# Mutating an antibody Fv against a Salinibacter PqqD family chaperone

Target, a PqqD family peptide modification chaperone from Salinibacter (possibly one domain of it): MDQIPKDTPLIAASSAISTDLEGEAVILDTDASEYYGLNEVGTRIWTLLEEPRTFEELVSALLEEYDVDRDQCEEDVSKLLRQMMEKDLLNVRPNAPKSDK

Starting Fv: VH: QVQLLESGGKLVKPGGSLRLSCAASGFTGDQPREIWIRQAPGKGLEWISYINVAKGTIIYADSLMGRFTISRDNAKNSLYLQMNSLRTEDTAVYYCARTARNGSAIYNLRAGIEHWGQGTLVTVSS VL: DIVMTQSPLSLPVTPGEPASISCRSSQSVLLMGGLYLVEWYLQKPGQSPQLLIYLASRRFSGVPDRFSGSGSGTDFTLKISRVEAEDAGVYYCMQGLQPPYTFGGGTKVEIK

In silico complex, binder last:
Amino acid sequence: MDQIPKDTPLIAASSAISTDLEGEAVILDTDASEYYGLNEVGTRIWTLLEEPRTFEELVSALLEEYDVDRDQCEEDVSKLLRQMMEKDLLNVRPNAPKSDK
Amino acid sequence: QVQLLESGGKLVKPGGSLRLSCAASGFTGDQPREIWIRQAPGKGLEWISYINVAKGTIIYADSLMGRFTISRDNAKNSLYLQMNSLRTEDTAVYYCARTARNGSAIYNLRAGIEHWGQGTLVTVSS
Amino acid sequence: DIVMTQSPLSLPVTPGEPASISCRSSQSVLLMGGLYLVEWYLQKPGQSPQLLIYLASRRFSGVPDRFSGSGSGTDFTLKISRVEAEDAGVYYCMQGLQPPYTFGGGTKVEIK
């Protein structure tokens, strides 16, 4: 997948369950019986994706939490999201009505 | 090319204090879990403490009874173990160690203490 | 605390013969989905420990395929299919699920 859907919210797949191991997430994809580890940044993105998030929402959250250039952050987030989608760890959600404000 | 090097082990008298150092080199990126483990002469391995650098979490084994403190100098990439009120039963080789580390945000799951220093001997004797 | 109990304490082995080391935990060390946080280490004479097996059954990089780990629940086994002289040393299991992380008492493998 050469490009992620930037205008459509993404969410963690319901088939992927996770637990904490010393502050980092461990994911079991129950459909594929595959196990993945996440580093600190990957764990943060996974946690944000417990609710539907667009690409910009993810980048904005990380820029507030980490000292990183926007261009570098966008590149890193795009790479990680492609990896997660290739592993079937994400679902695409239709645009849901946003709460007022 | 990755290395952990302990230093500071020597002979001290009971009741004394000693600070051990562990210098890390050849590692790139995050260093979230650093560990002290000791081994008394002719005995097995005993986990002492760890620090999760990213979270700031520090955990000690109950057997330390609050006598040991770990700390870290991020600029020097160094881990320290301050040992106070030393007893003869603290005589051991002290290892610093690190868990498996991947540079990728997502990776096939790994675990385990992948890197160990060579150890530094602390002898507590009158 | 989770107690890790190893047997035997000493294991003399003729070169080329198999060896088997048992480790029993006092309670479950399950992380999730059939994965157990049990590790095996070898300490050769005069050396620091080295990781052999993690997650109960996965070989660490560079470990010869004559080493294998297995087990579930509270019972775990390290096997060496054909022992070589370089395999002499003390083997430790460890649980990494919850602090305090605890090692077994060790099994000394001696080459006869």
């Amino acid at each position: 997948m050469d490009q992620i859907p930037k205008d459509t919210p993404l969410i963690a797949a319901s088939s992927a369950i996770s637990t904490d191991l010393e502050g980092e997430a461990v994911i079991l994809d129950t459909d594929a019986s595959e196990y993945y580890g996440l580093n600190e940044v990957g764990t943060r993105i996974w946690t944000l994706l417990e609710e539907p998030r667009t690409f910009e929402e993810l980048v904005s959250a990380l820029l507030e939490e980490y000292d990183v250039d926007r261009d570098q952050c966008e590149e890193d987030v795009s790479k990680l999201l492609r990896q997660m989608m290739e592993k079937d760890l994400l679902n695409v959600r239709p645009n849901a009505p946003k709460s007022d404000k | 090319q990755v290395q952990l090097l302990e230093s500071g082990g020597k002979l001290v008298k009971p009741g004394g204090s000693l600070r051990l150092s562990c210098a890390a080199s050849g590692f790139t990126g995050d260093q979230p879990r650093e560990i002290w483990i000791r081994q008394a002469p002719g005995k097995g391995l005993e986990w002492i403490s760890y620090i999760n650098v990213a979270k700031g979490t520090i955990i000690y084994a109950d057997s330390l009874m609050g006598r040991f403190t770990i700390s870290r100098d991020n600029a020097k990439n160094s881990l320290y173990l301050q040992m106070n009120s030393l007893r003869t039963e603290d005589t051991a080789v002290y290892y610093c160690a690190r868990t498996a580390r991947n540079g990728s945000a997502i990776y096939n799951l790994r675990a385990g203490i992948e890197h160990w220093g060579q150890g530094t001997l602390v002898t507590v004797s009158s | 605390d989770i107690v890790m109990t190893q047997s035997p304490l000493s294991l003399p082995v003729t070169p080329g013969e198999p060896a088997s080391i048992s480790c029993r935990s006092s309670q479950s060390v399950l992380l999730m989905g059939g994965l157990y946080l049990v590790e095996w280490y070898l300490q050769k004479p005069g050396q620091s420990p080295q990781l052999l097996i993690y997650l109960a059954s996965r070989r660490f990089s560079g470990v010869p395929d004559r080493f294998s780990g297995s087990g579930s629940g509270t019972d775990f086994t390290l096997k060496i299919s054909r022992v070589e002289a370089e395999d002499a040393g003390v083997y430790y299991c460890m649980q990494g699920l919850q602090p305090p992380y605890t090692f077994g008492g060790g099994t000394k493998v001696e080459i006869k």

HC and LC mark the antibody's heavy and light chains, with residues numbered sequentially along each rather than by an antibody scheme. All structures and binding effects here were computed, not measured, and may be mistaken.

The site centered on two stretches of target strand. CDR-H3 paired its backbone with target Tyr35, Gly37 and Asn39 and reached a helix bearing Leu80, Gln83 and Lys87. CDR-L1 covered a largely nonpolar patch around target Ile17, Leu21, Val26 and Leu28, while CDR-H1 faced the acidic pair Glu22 and Glu24. Each variant was compared with the baseline, the best design up to that point.

## Variant 1: HC Q31N and R33Y

In CDR-H1, Gln31 had no stable contact, whereas Arg33 formed salt bridges with target Glu22 and Glu24 and hydrogen-bonded to the Glu22 backbone. The variant scored far below the baseline and was dropped.

HC Asn31 also lacked a stable contact, and HC Tyr33 only lay against Glu22. CDR-H3 also lost a hydrogen bond to target Asn39 and a contact with Val26. Removing a positive charge beside two carboxylates was a plausible cause, though the pair did not isolate it.

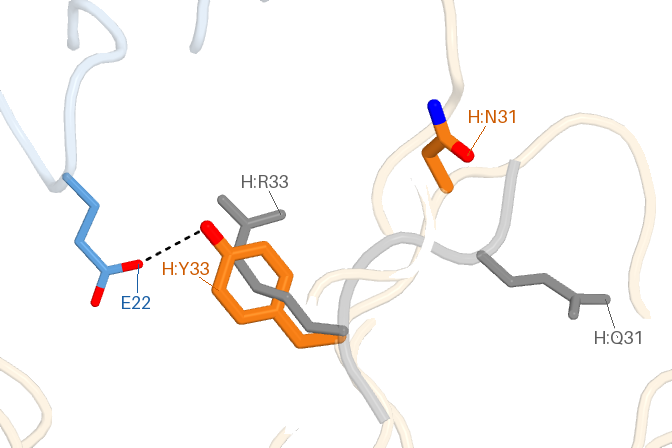
HC Q31N and R33Y near target Glu22, with the old binder laid onto the new pose, old side chains in gray, new ones in orange and the target in blue. In every panel, a dashed line is a polar contact in that particular model; some don't hold up in repeat predictions, and the text doesn't count them.

## Variant 2: HC A105Y and I106N

In CDR-H3, Ala105 paired its backbone with target Asn39 and touched Leu80. Its neighbor Ile106 sat among target Tyr36, Leu38, Leu80, Gln83 and Lys87. These mutations were predicted to destabilize the complex greatly and were discarded.

No reliable pose emerged. A polar amide may have suited the greasy pocket poorly, or the tyrosine may have been too bulky.

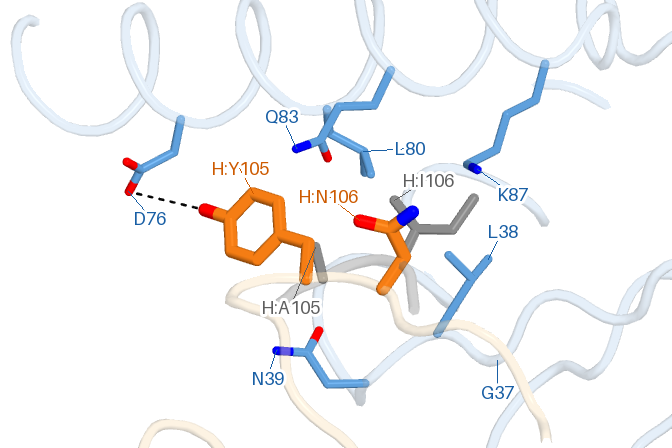
HC A105Y and I106N with target Leu38, Asn39, Leu80, Gln83 and Lys87.

## Variant 3: HC I106T and LC L37V

HC Ile106 occupied the pocket between strand and helix, and LC Leu37, in CDR-L1, rested on target Leu21. By the score the variant was far inferior, so the baseline stood.

The binding mode was too uncertain to assign contacts. Both mutations trimmed nonpolar surface, and either could have loosened the fit.

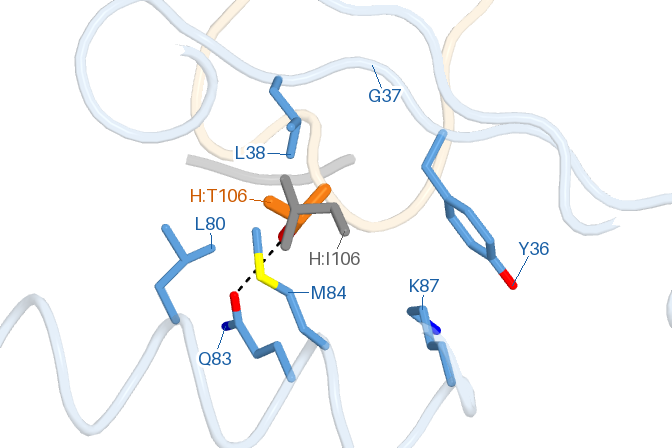
HC I106T with target Tyr36, Leu38, Leu80, Gln83, Met84 and Lys87.

## Variant 4: HC K55L

Lys55, in CDR-H2, only grazed target Gly23. Leucine scored about level with it and was not adopted.

HC Leu55 lay against target Gly23 and Glu40. Hydrophobic contact with this polar edge probably offered little.

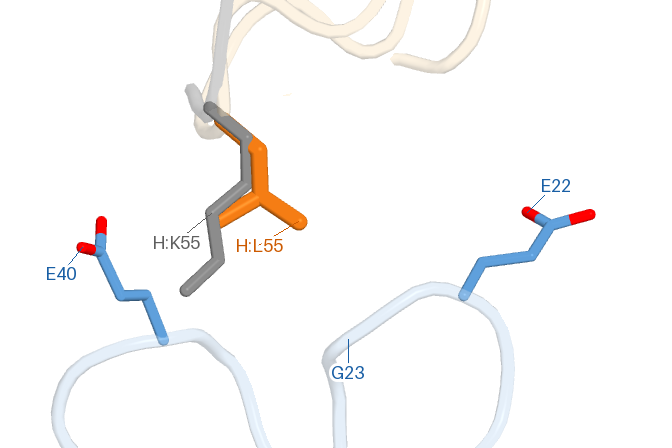
HC K55L near target Glu22, Gly23 and Glu40, with the old binder laid onto the new pose.

## Variant 5: HC I106Q

This mutation changed only Ile106, the CDR-H3 residue lodged between target Leu38 and Leu80. The result fell far below the baseline in score and was rejected.

The antibody could not be placed with confidence. One polar substitution here was enough for a large loss, suggesting that the pocket needed a nonpolar occupant and that this position had contributed in variants 2 and 3.

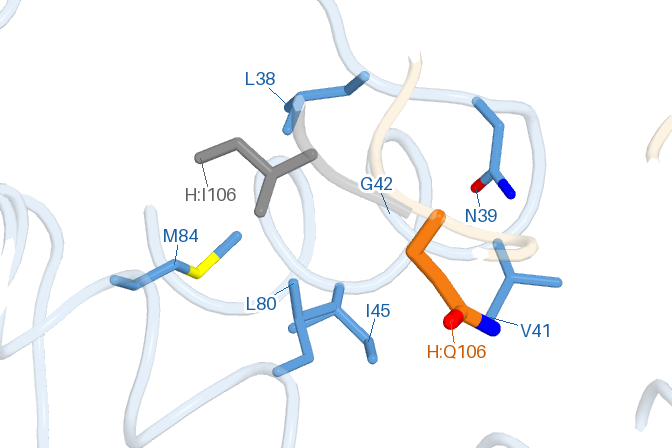
HC I106Q laid onto the earlier design's pose, near target Leu38, Asn39, Leu80 and Met84.

## Variant 6: LC G34L

Gly34, in CDR-L1, brushed target Tyr35. Leucine there was predicted to destabilize the complex severely, and glycine stayed.

No dependable pose was available to explain the loss. The loop may have required a backbone shape accessible to glycine, or lacked room for a side chain.

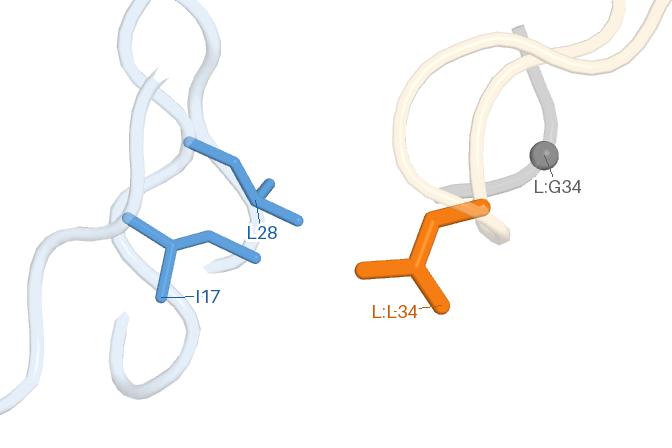
LC G34L with target Ile17 and Leu28.

## Variant 7: HC R101H and LC M32H

Arg101 of CDR-H3 had no persistent contact, while Met32 of CDR-L1 spread over target Ile17, Ser18, Thr19, Val26 and Leu28. The pair was inferior by the score and was set aside.

HC His101 found no steady partner. LC His32 retained only Thr19, and LC Leu31 lost target Val26. Poorer coverage of the nonpolar patch seemed the likelier cause, although R101H could have contributed.

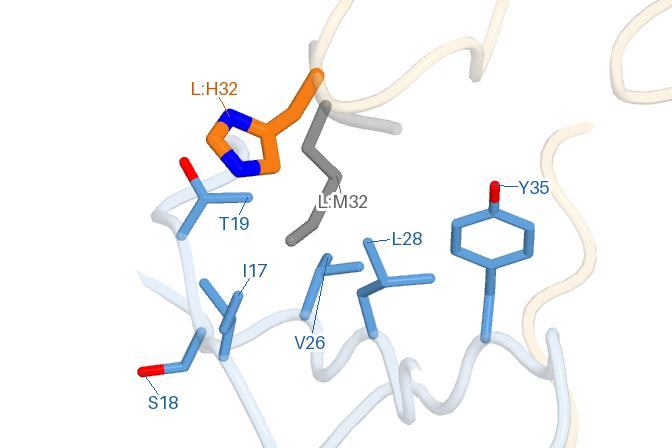
LC M32H with target Ile17, Ser18, Thr19, Val26, Leu28 and Tyr35.

## Variant 8: HC R33Y

HC Arg33, the salt-bridge partner of target Glu22 and Glu24, was now replaced alone. This variant scored below the baseline, so arginine remained.

The tyrosine merely skimmed both glutamates, and HC Ser104 lost its backbone hydrogen bond to target Asn39. Charge pairing therefore appeared useful. The larger drop in variant 1 hinted at an added cost from Q31N, which that residue's contacts did not explain.

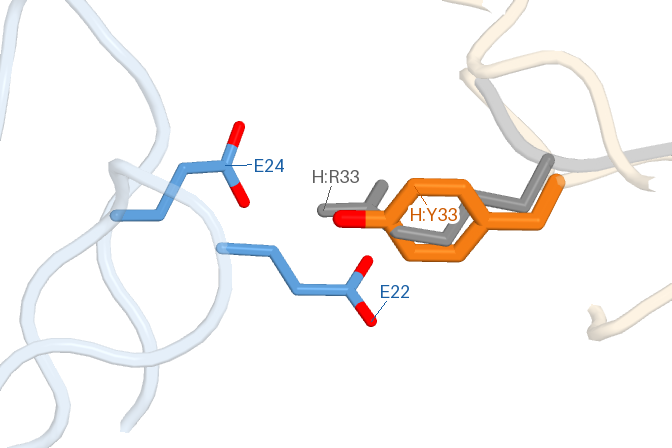
HC R33Y near target Glu22 and Glu24, with the old binder laid onto the new pose.

## Variant 9: HC R101K and I106V

Both mutations lay in CDR-H3, where Arg101 lacked a steady partner and Ile106 filled the pocket beside the target helix. Together they were predicted to destabilize the complex, and neither was kept.

HC Lys101 stayed unengaged. HC Val106 held target Leu38, Gln83 and Lys87 but lost Tyr36 and Leu80, while HC Tyr107 gained a hydrogen bond to target Glu24. Valine probably underfilled the pocket, though this variant fared better than those with polar residues there.

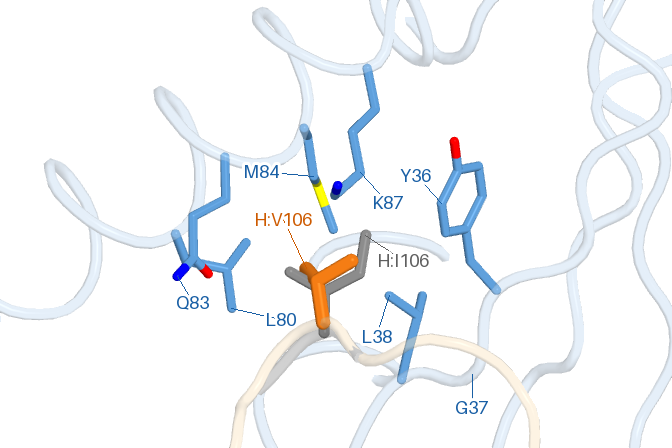
HC I106V with target Tyr36, Leu38, Leu80, Gln83 and Lys87.

## Variant 10: HC Y107L

Tyr107 of CDR-H3 lay over target Gly37 and Leu38, its backbone paired with Gly37. Leucine proved inferior by the score and was not retained.

HC Leu107 touched target Tyr36, Leu38, Gln83, Met84 and Leu89, and HC Asn108 took over the Gly37 pairing. HC Ser104 and Ala105 lost their hydrogen bonds to target Asn39, and HC Ile106 lost Tyr36. The loop had apparently slipped along the strand, at a cost the new packing did not repay.

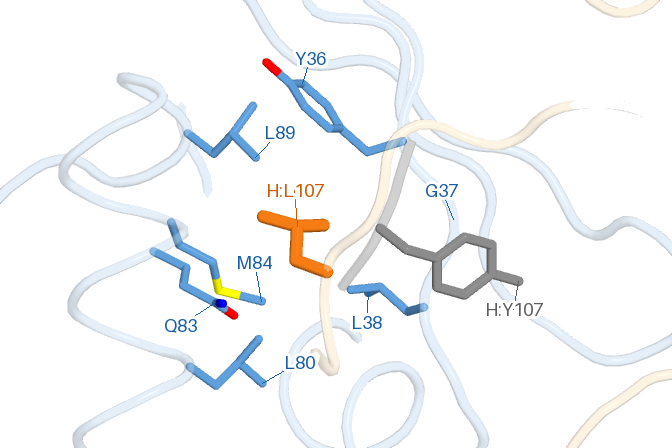
HC Y107L with target Tyr36, Gly37, Leu38, Gln83, Met84 and Leu89.

## Variant 11: HC L109F

Leu109 of CDR-H3 contacted target Val26, Tyr35 and Tyr36 and paired its backbone with Tyr35. Phenylalanine was predicted to stabilize the complex, and this variant became the baseline.

HC Phe109 preserved those interactions and also reached target Leu21 and Gly37. The larger ring likely covered the strand surface more fully without disturbing the backbone pairing.

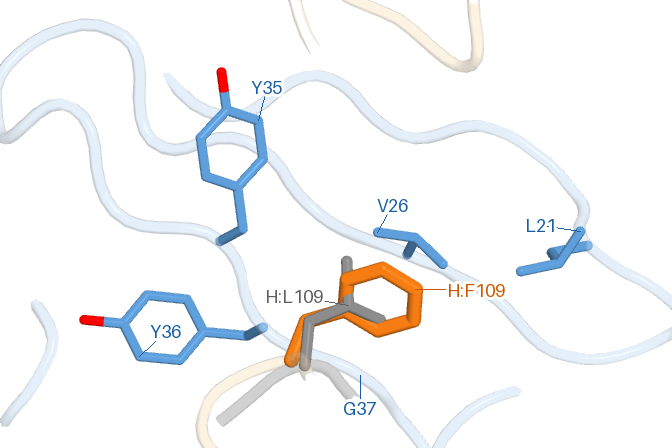
HC L109F with target Leu21, Val26, Tyr35, Tyr36 and Gly37.

## Variant 12: HC N52H and A105M

Asn52 of CDR-H2 made marginal contact with target Glu22, and Ala105 of CDR-H3 engaged target Asn39 and Leu80. The score was essentially unchanged, leaving the L109F baseline in place.

HC His52 hydrogen-bonded to target Glu24. HC Met105 kept the backbone bond and lay against target Asn39, Asp76 and Leu80. The added contacts brought no evident gain, perhaps because burying polar groups and ordering a flexible side chain offset them.

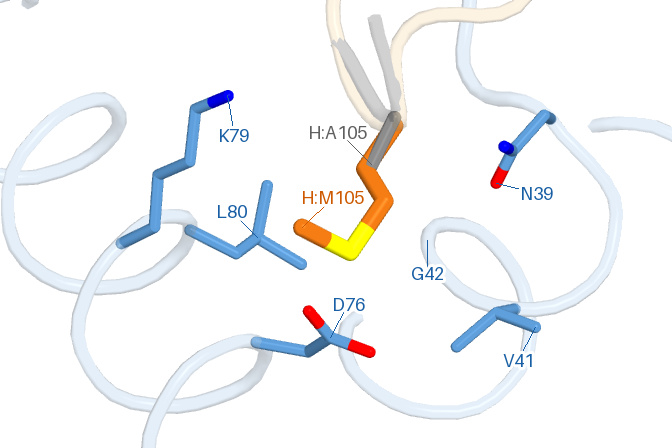
HC A105M with target Asn39, Asp76, Lys79 and Leu80.

## Variant 13: LC M32I and G33E

In CDR-L1, Met32 covered target Ile17, Ser18, Thr19, Val26 and Leu28, while Gly33 in this baseline lightly touched Leu28 and Tyr35. The pair scored above the baseline, and both mutations were carried forward with HC L109F.

LC Ile32 exchanged target Val26 for Tyr35. LC Glu33 leaned on Leu28 and made a backbone hydrogen bond to Tyr35, although LC Arg58 lost contact with that tyrosine. A stiffer, branched hydrophobe may have seated the loop better, but neither mutation was tested alone.

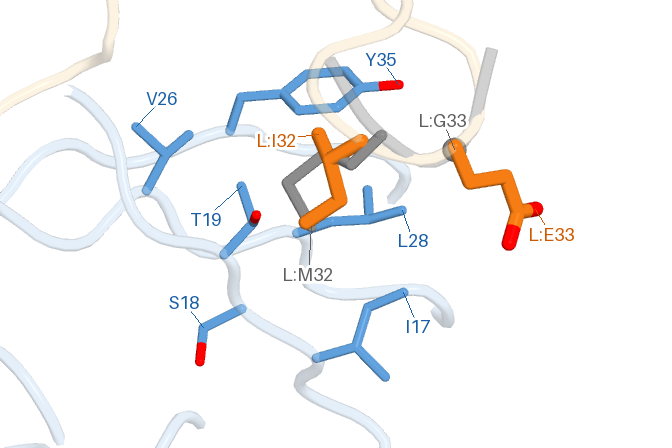
LC M32I and G33E with target Ile17, Ser18, Thr19, Val26, Leu28 and Tyr35.

## Variant 14: HC T57R

Thr57, in CDR-H2, had no lasting contact with the target. Arginine was comparable by the score and was not taken up.

HC Arg57 reached target Glu22 and hydrogen-bonded to its backbone, while HC Gly103 lost a backbone hydrogen bond to target Asn39. The gain and loss may have canceled.

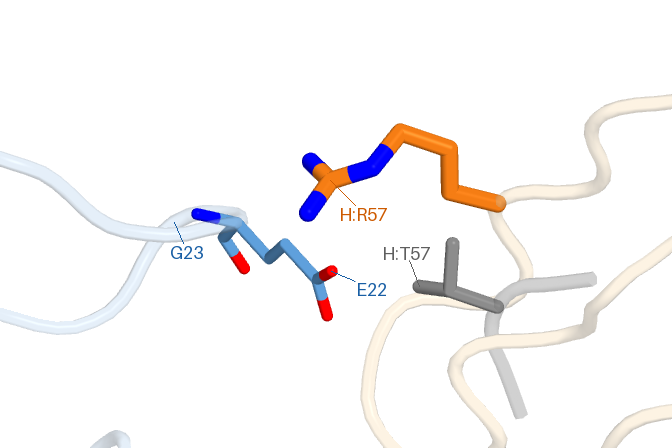
HC T57R with target Glu22 and Gly23.

## Variant 15: HC K55A and LC E33G

HC Lys55 skirted target Glu22, Gly23 and Glu40. LC Glu33, here reverted to glycine, contacted target Leu28 and Tyr35. Predicted stability hardly moved, and the baseline was retained.

LC Gly33 kept the backbone bond to Tyr35 without the Leu28 packing, and HC Ala55 touched Glu40. HC Arg33 lost its Glu22 salt bridge, while HC Asn52 bonded to Glu24 and LC Tyr101 settled against Glu22. The result suggested that LC Ile32 mattered more than Glu33 in variant 13, though K55A could have masked a loss.

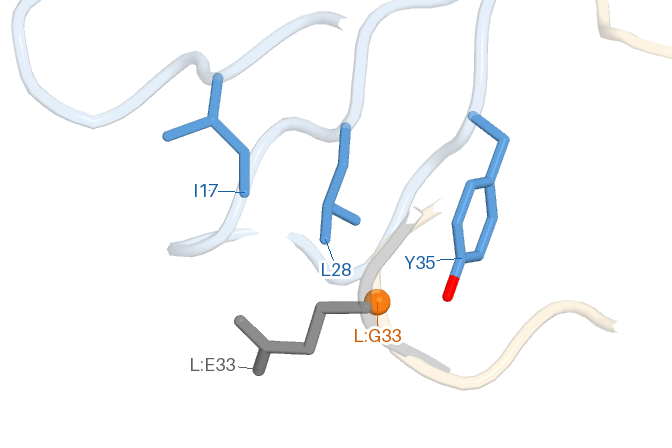
LC E33G with target Ile17, Leu28 and Tyr35.

## Variant 16: HC S104V

Ser104 of CDR-H3 hydrogen-bonded through its backbone to target Asn39. The variant scored on a par with the baseline and did not replace it.

HC Val104 made the same bond, so the side chain probably mattered little.

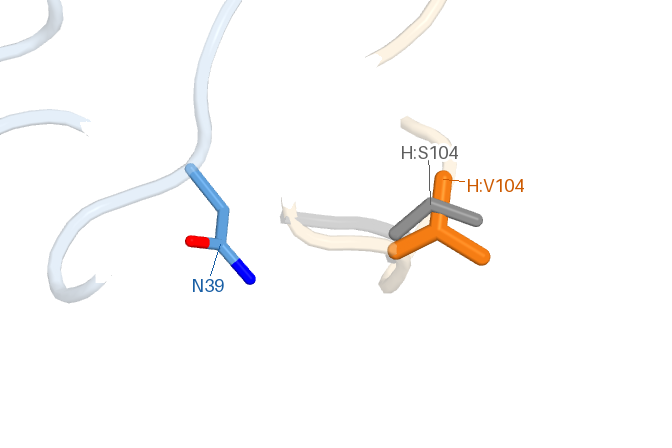
HC S104V with target Asn39.

## The resulting design

Variant 13, carrying HC L109F with LC M32I and G33E, was the best overall. It was far superior to the starting Fv by the score, and its interface was predicted with confidence.

Final Fv: VH: QVQLLESGGKLVKPGGSLRLSCAASGFTGDQPREIWIRQAPGKGLEWISYINVAKGTIIYADSLMGRFTISRDNAKNSLYLQMNSLRTEDTAVYYCARTARNGSAIYNFRAGIEHWGQGTLVTVSS VL: DIVMTQSPLSLPVTPGEPASISCRSSQSVLLIEGLYLVEWYLQKPGQSPQLLIYLASRRFSGVPDRFSGSGSGTDFTLKISRVEAEDAGVYYCMQGLQPPYTFGGGTKVEIK

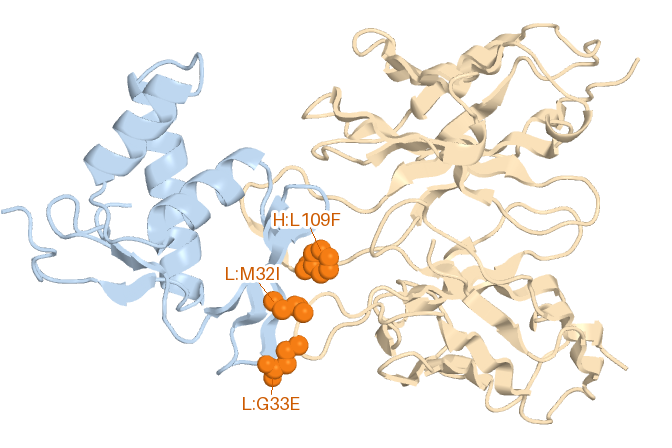
The whole final complex, with the target in pale blue, the binder in pale orange and the side chains from HC L109F, LC M32I and LC G33E as orange spheres.

## What this target wanted from a binder

The predictions favored a CDR-H3 whose backbone at HC 105, 107 and 109 paired with target Asn39, Gly37 and Tyr35. They preferred isoleucine at HC 106 for the pocket beside the helix, tyrosine over leucine at HC 107, and phenylalanine over leucine at HC 109.

In CDR-L1 they favored nonpolar cover for the strand patch, supplied by LC Leu31, Ile32, Leu35 and Leu37, with glycine kept at LC 34. The case for LC Glu33 was less clear. Opposite target Glu22 and Glu24, they favored positively charged HC Arg33.

The changes to avoid, by these predictions, were polar or smaller residues at HC 106, bulk at LC 34, loss of the HC 33 charge, a shifted CDR-H3 pairing and probably a polar residue at LC 32. The substitutions tried at HC 52, 55, 57 and 104, and methionine at HC 105, appeared tolerated but brought no predicted gain in binding, even when they added contacts.